Redesigning a minibinder against the thioesterase THEM4

The target is the acyl-coenzyme A thioesterase THEM4 from an unclassified Desulfotomaculum: MEDRRNNLCIACSSSNPNGFHVEFKLQDNVCRAYFTAGENHQGRNGLMHGGLISTLLDEAMGQLLWSQNKIAVTAEMKISFSLPVSIGEKLLIEARETDSSRRLCKLSAAITLPDEKQAVTAEGKFLPAKLQ

The starting design is a minibinder of 73 residues: DDDDDLDLPDAELFARYGQRFLALFLSAFGDLGADAEASVRFFEDDDTLKARVTRRWRDGGNWEEATSIVEVQ

Backbone model:
């Protein structure tokens, strides 16, 4: 499916030539993956494009919700860029739920560089979808 | 409280615009360097999905900020 209005797997689609093809694993309520950006993810000067970084973090948080049998859409995303993310670095992506209410799920995610510094952090607010 | 204060769009409207979120994220969060922040908050206006995009960045020791509203197409 084929329904273009469902964006839950945009970044993970194996048929999308610009897809990340990232396998997320859930352990201890943390969604984790490793990812190494290639040249097709570059923004400027050998750096990963900030929009693609943001998409990757949004996907990590969404996958955590999927693992909890929650269908949700991004309502708000806040991202803080602290360190540059270079093409070719092996990145650790992690997402965790920080709070949840009846209407809104709040999650956080981060990208950690090989030297264990957090380069980018994100906070997302997700609206559970009611597909009727 | 802030959970109830959000003017959140209908999830069906979100599903209609799914692939276009990547383009919005590329625009909203592209080209920001270190010492930068950006946020995107989606809202519905007359059956149209829109986003408030706020970008903040540090330039010469000062924070700069820009806010815009964009239609999600």
């Amino acid at each position: 499916m084929e329904d273009r209005r469902n964006n839950l797997c945009i970044a993970c689609s194996s048929s999308n030539p610009n897809g990340f093809h990232v396998e997320f694993k859930l352990q201890d309520n943390v969604c984790r993956a490793y990812f190494t950006a290639g040249e097709n993810h570059q923004g400027r000067n050998g750096l990963m494009h900030g929009g693609l970084i943001s998409t990757l973090l949004d996907e990590a948080m969404g996958q955590l919700l999927w693992s909890q049998n929650k269908i949700a859409v991004t309502a708000e995303m806040k991202i803080s860029f602290s360190l540059p993310v270079s093409i070719g670095e092996k990145l650790l992506i992690e997402a965790r739920e920080t709070d949840s209410s009846r209407r809104l799920c709040k999650l956080s995610a981060a990208i950690t560089l090989p030297d264990e510094k957090q380069a980018v952090t994100a906070e997302g607010k997700f609206l559970p979808a009611k597909l009727q | 409280d802030d959970d109830d204060d959000l003017d959140l769009p209908d999830a069906e409207l979100f599903a209609r615009y799914g692939q276009r979120f990547l383009a919005l994220f590329l625009s909203a969060f592209g080209d920001l360097g270190a010492d930068a922040e950006a946020s995107v908050r989606f809202f519905e206006d007359d059956d149209t999905l829109k986003a408030r995009v706020t970008r903040r960045w540090r330039d010469g020791g000062n924070w700069e900020e820009a806010t815009s509203i964009v239609e999600v197409q």

The site combines a strand edge with a neighbouring helix. Binder residues 35 to 42 form a strand whose backbone hydrogen-bonds to target A75, M77, I79 and F81. The binder's second helix sets F14 against target V73 and T74, and L22, F25 and L26 against the mostly helical target stretch from H49 to D58. The loop between these binder elements reaches target F81 and L83, while binder D3 forms a salt bridge with target K106.

All structures and outcomes here are computed predictions, and none has been confirmed by experiment. Each round makes substitutions in the best design so far and is compared with it, and substitutions are carried forward only when they improve on it.

Round 1 makes A11->G, L26->K, D35->N and A36->L. The predicted interaction between the target and this variant suffers greatly. G11 loses target A129, and K26 keeps target L52 but leaves H49 and G51. N35 and L36 preserve the backbone bonds to target F81, which L36 also touches with its side chain. A charge in place of a packed leucine may be costly, as may glycine in a helix, but their effects cannot be separated.

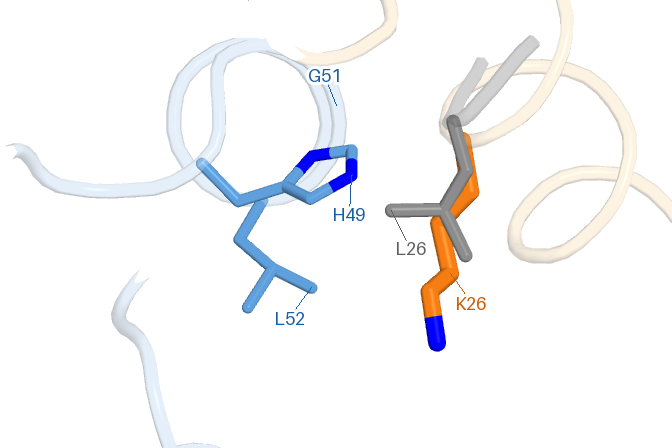
L26->K beside target H49, G51 and L52, with the old side chain gray, the new one orange and target residues blue. Each close-up shows one of several predicted models, with close polar atoms joined by dashes; some don't hold up in repeat predictions, and the text doesn't count them.

Round 2 combines F14->W, A15->V, V40->T and F42->W. Think of these as a large downgrade to predicted binding. W14 keeps target V73 but loses T74, and V15 only grazes target R5 and L8. T40 and W42 maintain the strand pairing. Elsewhere, binder F29 leaves target F81 and binder L6 gains target L127. Such modest changes do not explain so large a loss.

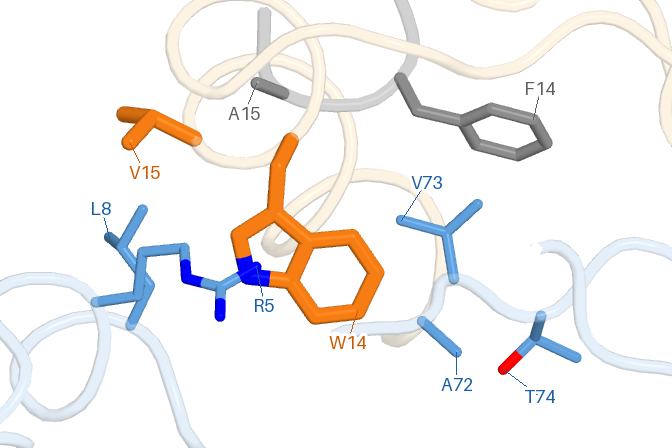
F14->W and A15->V near target R5, L8, V73 and T74, with the old binder laid onto the new pose.

In round 3, A38->L and F42->L yield a looser predicted binder. Both residues keep their backbone bonds, to target I79 and A75 respectively, but the binder settles differently: its F25 loses target D58, and its L26 loses target H49 and L52. One possible reading is that extra bulk at position 38 displaces the binder's helix.

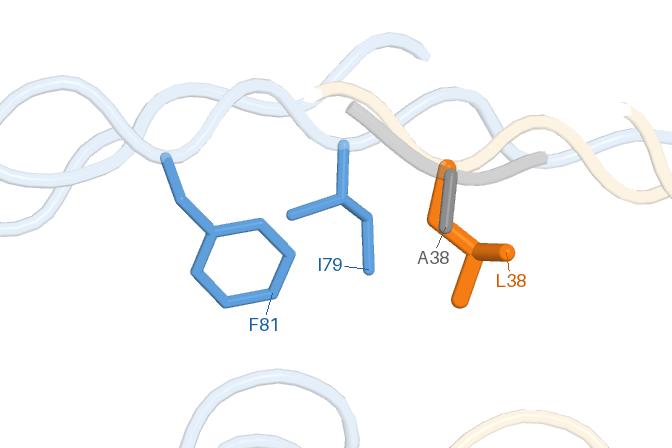
A38->L beside target I79 and F81.

Round 4 pairs A15->E with F42->Y, which are predicted to render the binder less potent at binding the target. E15 reaches target A129, where alanine had no lasting partner, and Y42 adds target T74 while retaining A75. These added contacts do not account for the decline, although moving polar groups out of water can cost more than new packing repays.

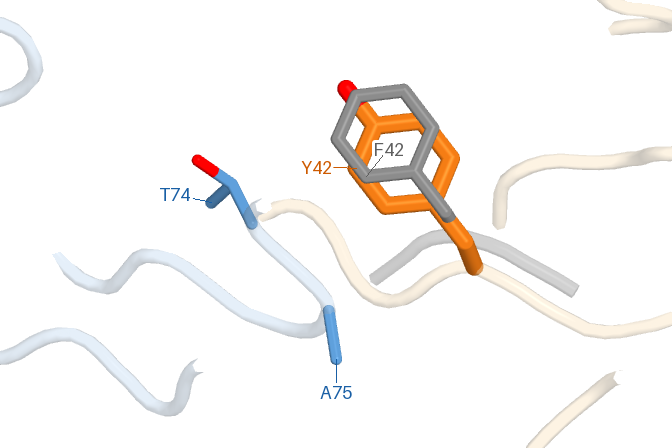
F42->Y beside target T74 and A75.

Round 5 makes F14->Y, A15->P, Q19->R and F25->M. The modelled interaction is essentially unaffected. Y14 keeps the old packing and adds a hydrogen bond to the backbone of target T74. M25 retains target S54 but gives up T55 and D58, the latter now met by binder F21. Neither P15 nor R19 engages the target. Gains and losses may cancel here.

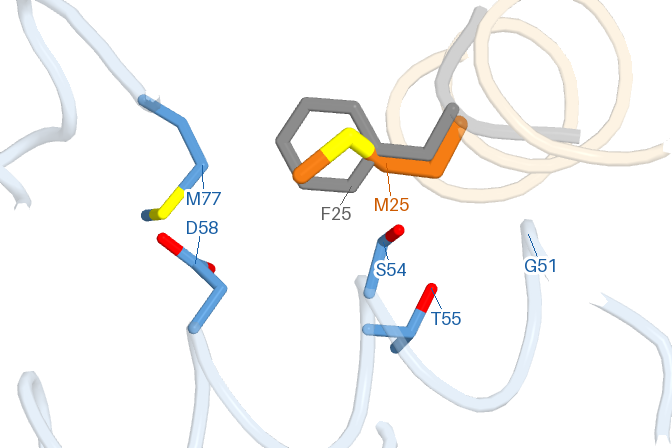
F25->M among target G51, S54, T55, D58 and M77.

Round 6 brings L6->M, F14->M, L26->I and A34->M. Think of the set as neutral for predicted binding. The longer M34 spans target L83 and P84, whereas M14 keeps only target V73 and I26 only target G51. M6 remains peripheral, and binder F25 loses target S54. An aromatic ring at position 14 appears dispensable in this combination.

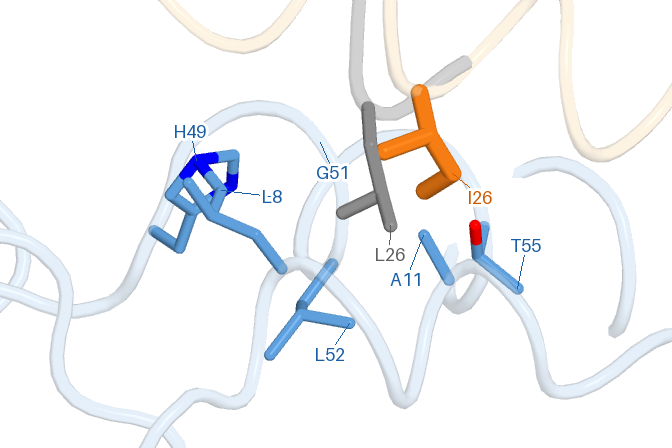
L26->I near target H49, G51, L52 and T55.

In round 7, A15->Y and E37->I yield a binder computed to be about equivalent to the best design so far. Even tyrosine at position 15 merely brushes target V73 and L131, while I37 trades target S80 for K78. Binder A36 and V40 gain packing against target F81 and M77 respectively, but binder F29 loses its own contact with F81.

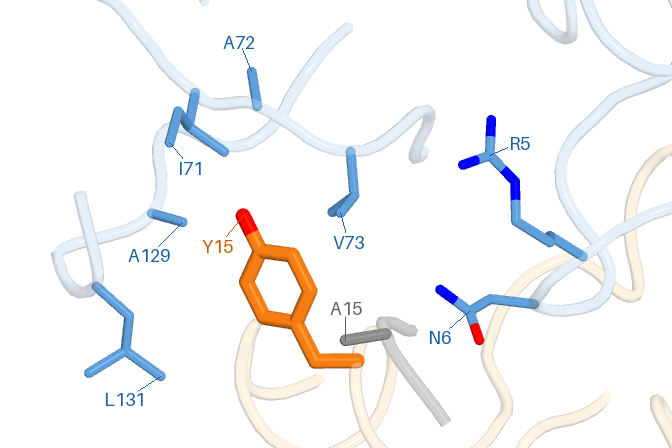
A15->Y near target R5, V73, A129 and L131.

Round 8 tries A15->L and L26->I, which are expected to leave the binder about equally potent at binding. L15, like alanine, finds no stable partner. I26 holds target H49 while releasing G51 and L52, so this position seems to tolerate a differently branched nonpolar side chain even when it covers less surface.

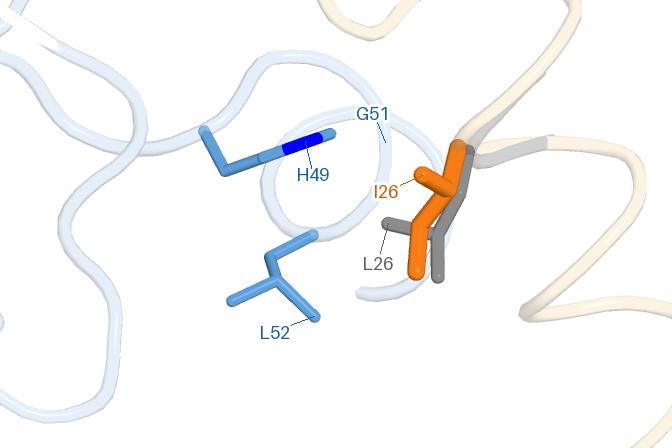
L26->I beside target H49, G51 and L52.

Round 9 pairs F14->W with F42->V. The predicted interaction is little changed. W14 covers target V73 and T74 and hydrogen-bonds to the T74 backbone. V42 loses the side-chain contact with target A75 but keeps the backbone bond, and valine's preference for strands may compensate. Tryptophan at position 14 is thus unlikely to be the sole cause of the loss in round 2.

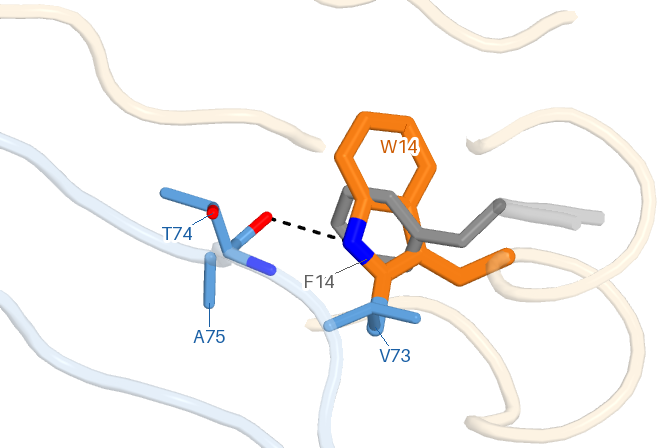
F14->W beside target V73, T74 and A75.

Round 10 makes A11->V and G18->M. Think of them as a neutral change to modelled binding. V11 rests against target A129 as alanine did, and M18 only skims target A72 and V73, much as glycine skimmed N7 and I10. Binder F29 loses target F81. The extra nonpolar bulk finds little new to grip.

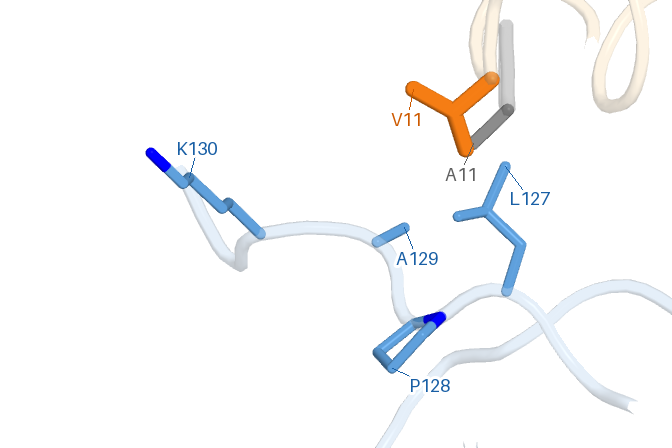
A11->V beside target L127, P128, A129 and K130.

In round 11, L26->I, A36->W, A38->T and F42->H yield a looser binder in the prediction. The strand stays paired, W36 lies against target F81, and H42 exchanges packing on target A75 for a hydrogen bond to its backbone. However, the binder moves: I26 disengages, F25 leaves target S54, and F29 and L32 leave target F81. Larger residues at 36 and 38 may crowd out the binder's loop.

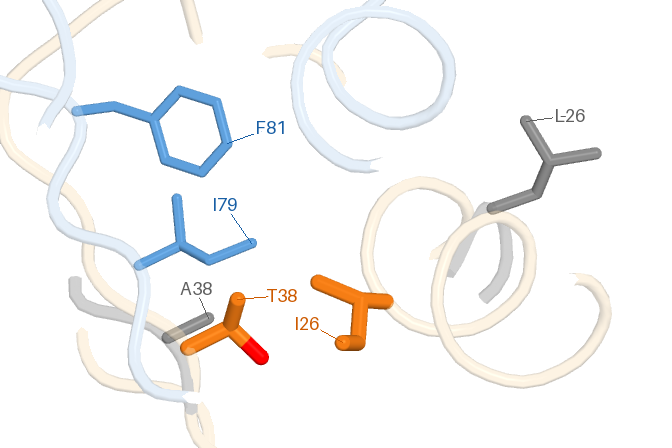
L26->I and A38->T with target I79 and F81, the old binder laid onto the new pose.

Round 12 combines A15->I, L22->I, F29->Y and A36->L, which are predicted to make the binder less potent at binding. I15 stays uninvolved, I22 loses target T55, and Y29 gives up target S54, I79 and F81. L36 meets target F81 and the repositioned binder gains contacts along the target strand, but its F25 and L26 lose some of theirs. Gains at the strand apparently cannot offset losses by the helix and loop.

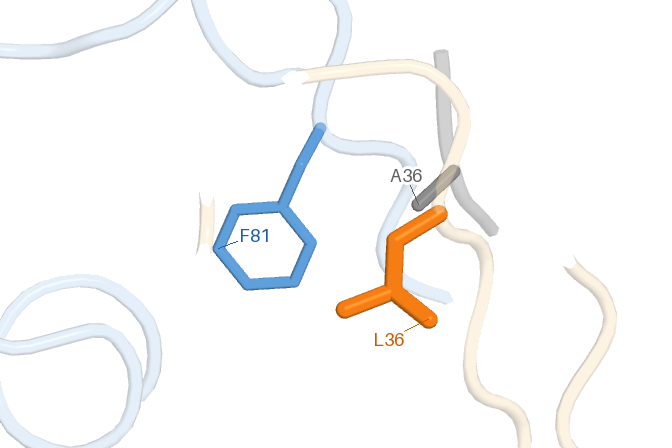
A36->L beside target F81.

Round 13 makes L8->W, P9->R, F14->L and L26->I. The computed interaction is much the same. W8 turns a marginal position into one that rests on target V73 and L127, and binder L6 gains target A75 and K125. R9 has no lasting partner, L14 loses target T74, and I26 reproduces leucine's contacts. The starting design is still the best design so far.

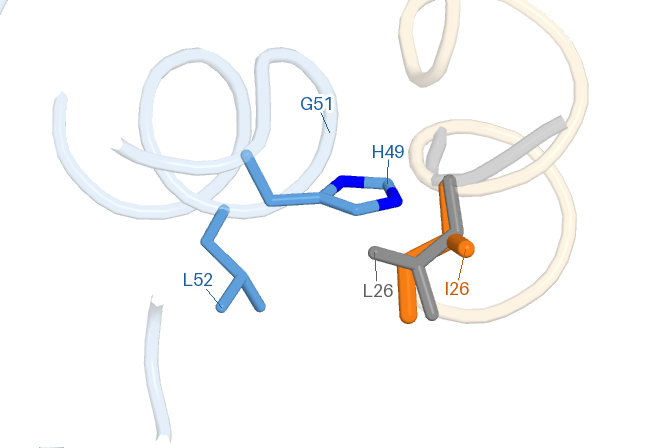
L26->I with target H49, G51 and L52.

Round 14 pairs D7->E with G33->T. Think of this pair as an upgrade to predicted binding, and both are carried forward. E7, like aspartate, makes no persistent contact. T33 reaches target L47, whereas glycine only grazed target F81. Binder V40 gains target M77, although binder F29 loses target S54 and F81. Threonine may help by adding surface and restraining the loop, but neither substitution is tested alone.

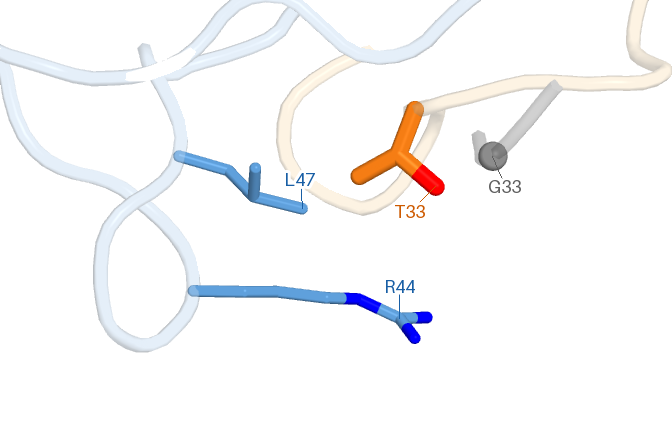
G33->T beside target R44 and L47.

In round 15, A11->Q, F25->W, L26->H and A36->L, applied to this new design, yield a far looser predicted binder. Q11 keeps target A129. W25 hydrogen-bonds to target S54 but leaves G51 and T55, and H26 exchanges target H49, G51 and L52 for a hydrogen bond to T55. L36 loses the packing that alanine now has with target F81, and binder L22 loses target T55. The new polar bonds seem poor compensation for the lost packing.

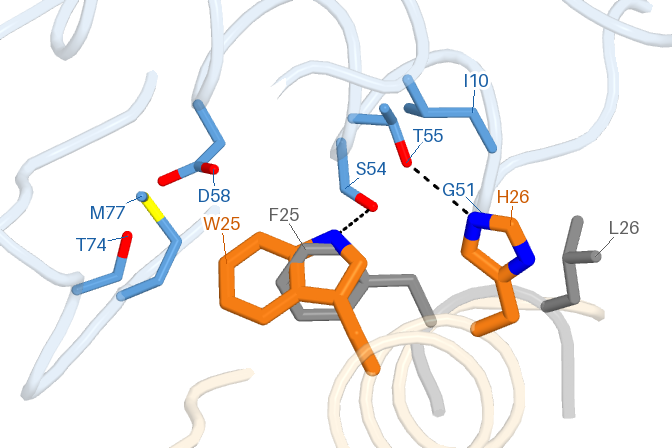
F25->W and L26->H among target G51, S54, T55, D58, T74 and M77.

Round 16 brings D4->A, E7->P, G30->L and R41->Q, which are expected to leave binding about as potent as in the best design so far. A4 and P7 stand clear of the target. L30 firms up glycine's glancing contacts, meeting target H49 and bonding backbone to backbone with G50. Q41 replaces a salt bridge to target E76 with a hydrogen bond. Binder F29 gains packing while L22 and F25 lose some, perhaps an even exchange.

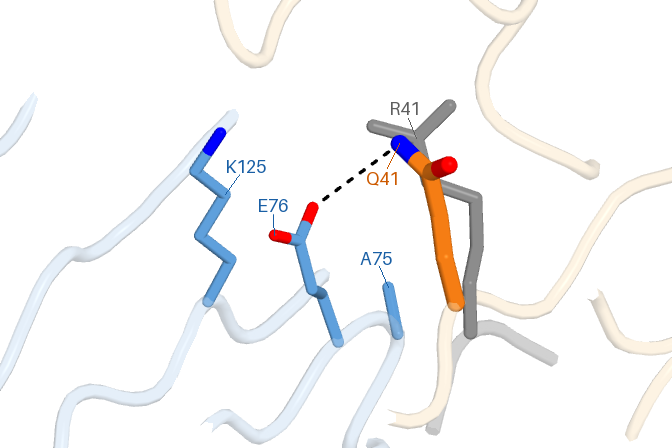
R41->Q beside target A75, E76 and K125.

Round 17 makes Y17->M and F21->L. The predicted interaction benefits greatly, and both substitutions are kept. M17 reaches target V73, where tyrosine had no stable contact, and L21 keeps target T74. Binder L6 gains target L127. The improvement comes although binder D3 loses its salt bridge to target K106, binder D2 and D3 approach the like-charged target E76, and binder L26 and V40 shed some packing. Slimmer, more adaptable side chains may fit this part of the target better than aromatic rings, though the credit belongs to the pair.

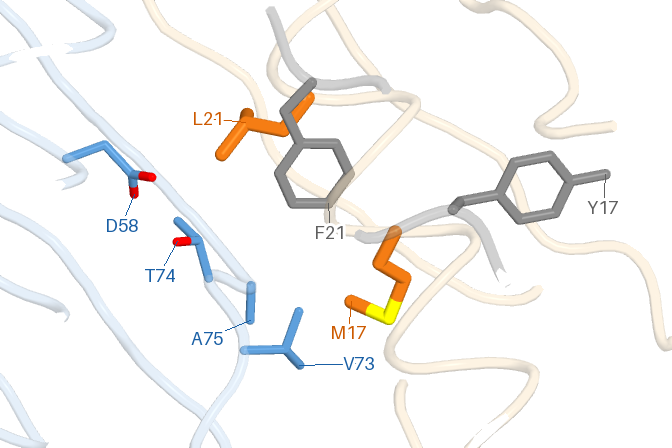
Y17->M and F21->L near target D58, V73, T74 and A75.

Round 18 combines E7->P, L8->I, E37->A and S39->T. Think of these as neutral for computed binding, so they are not retained. P7 settles against target L127, I8 loses target K130, A37 largely releases target S80, and T39 meets target K78 as serine did. Binder R41 bridges to target E76 as binder D2 and D3 move away, but it also nears the positive target K125, possibly exchanging one repulsion for another.

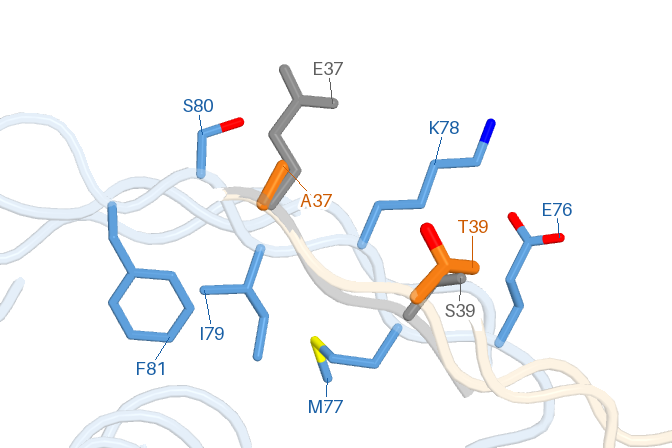
E37->A and S39->T along target residues E76 to F81.

In round 19, P9->I, L13->F, L22->H and D35->N yield a tighter predicted binder, and all are kept. I9 gives up proline's contacts with target V73, A129 and K130, while F13 remains outside the interface. H22 keeps target T55 but loses I10, and N35 stays paired with target F81. The binder's acidic start now leaves target E76: D1 and D4 form salt bridges with target R102, and D3 with target K106. Removing proline may free this segment to find complementary charges, but no variant isolates that effect.

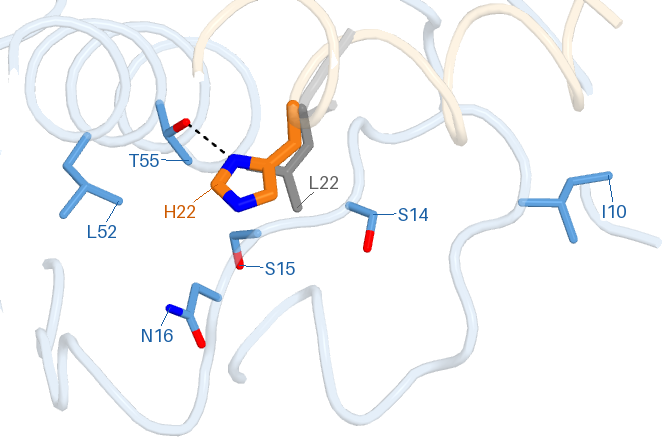
L22->H near target I10, S14, L52 and T55.

The best design overall carries D7->E, P9->I, L13->F, Y17->M, F21->L, L22->H, G33->T and D35->N. Its interface is modelled with confidence, and it is predicted to bind far better than the starting design. Its sequence is: DDDDDLELIDAEFFARMGQRLHALFLSAFGDLTANAEASVRFFEDDDTLKARVTRRWRDGGNWEEATSIVEVQ

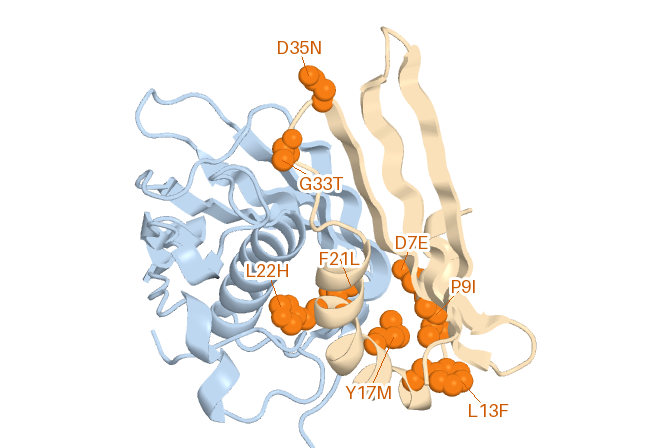
The final complex, with the target pale blue, the binder pale orange and side chains that differ from the start as orange spheres.

For this target, the predictions favor a binder strand, positions 35 to 42, paired with the target edge from A75 to F81. Pairing alone is insufficient, since it survives in the poorer designs too. Alanine is the favored choice at binder positions 36 and 38, where every enlargement accompanies a decline, though always alongside other substitutions. Position 42 accepts phenylalanine or valine, while designs with tryptophan, leucine, tyrosine or histidine there fare worse.

On the binder's second helix, the predictions favor methionine at 17 together with leucine at 21 against target V73 to A75, and a sizeable hydrophobic or aromatic residue at 14. Facing the target helix, position 22 takes leucine or histidine, 25 phenylalanine or methionine, and 26 leucine or isoleucine. In the binder's loop, F29, L32 and T33 supply packing against target I79, F81 and L47 respectively. Acidic residues at 1, 3, 4 and 7 complement target R102, K106 and K125, and appear best kept away from target E76. The changes to avoid, as far as combined substitutions can show, are bulk at 36 and 38, polar or charged residues at 26, and new hydrogen bonds gained at the expense of packing on the target helix.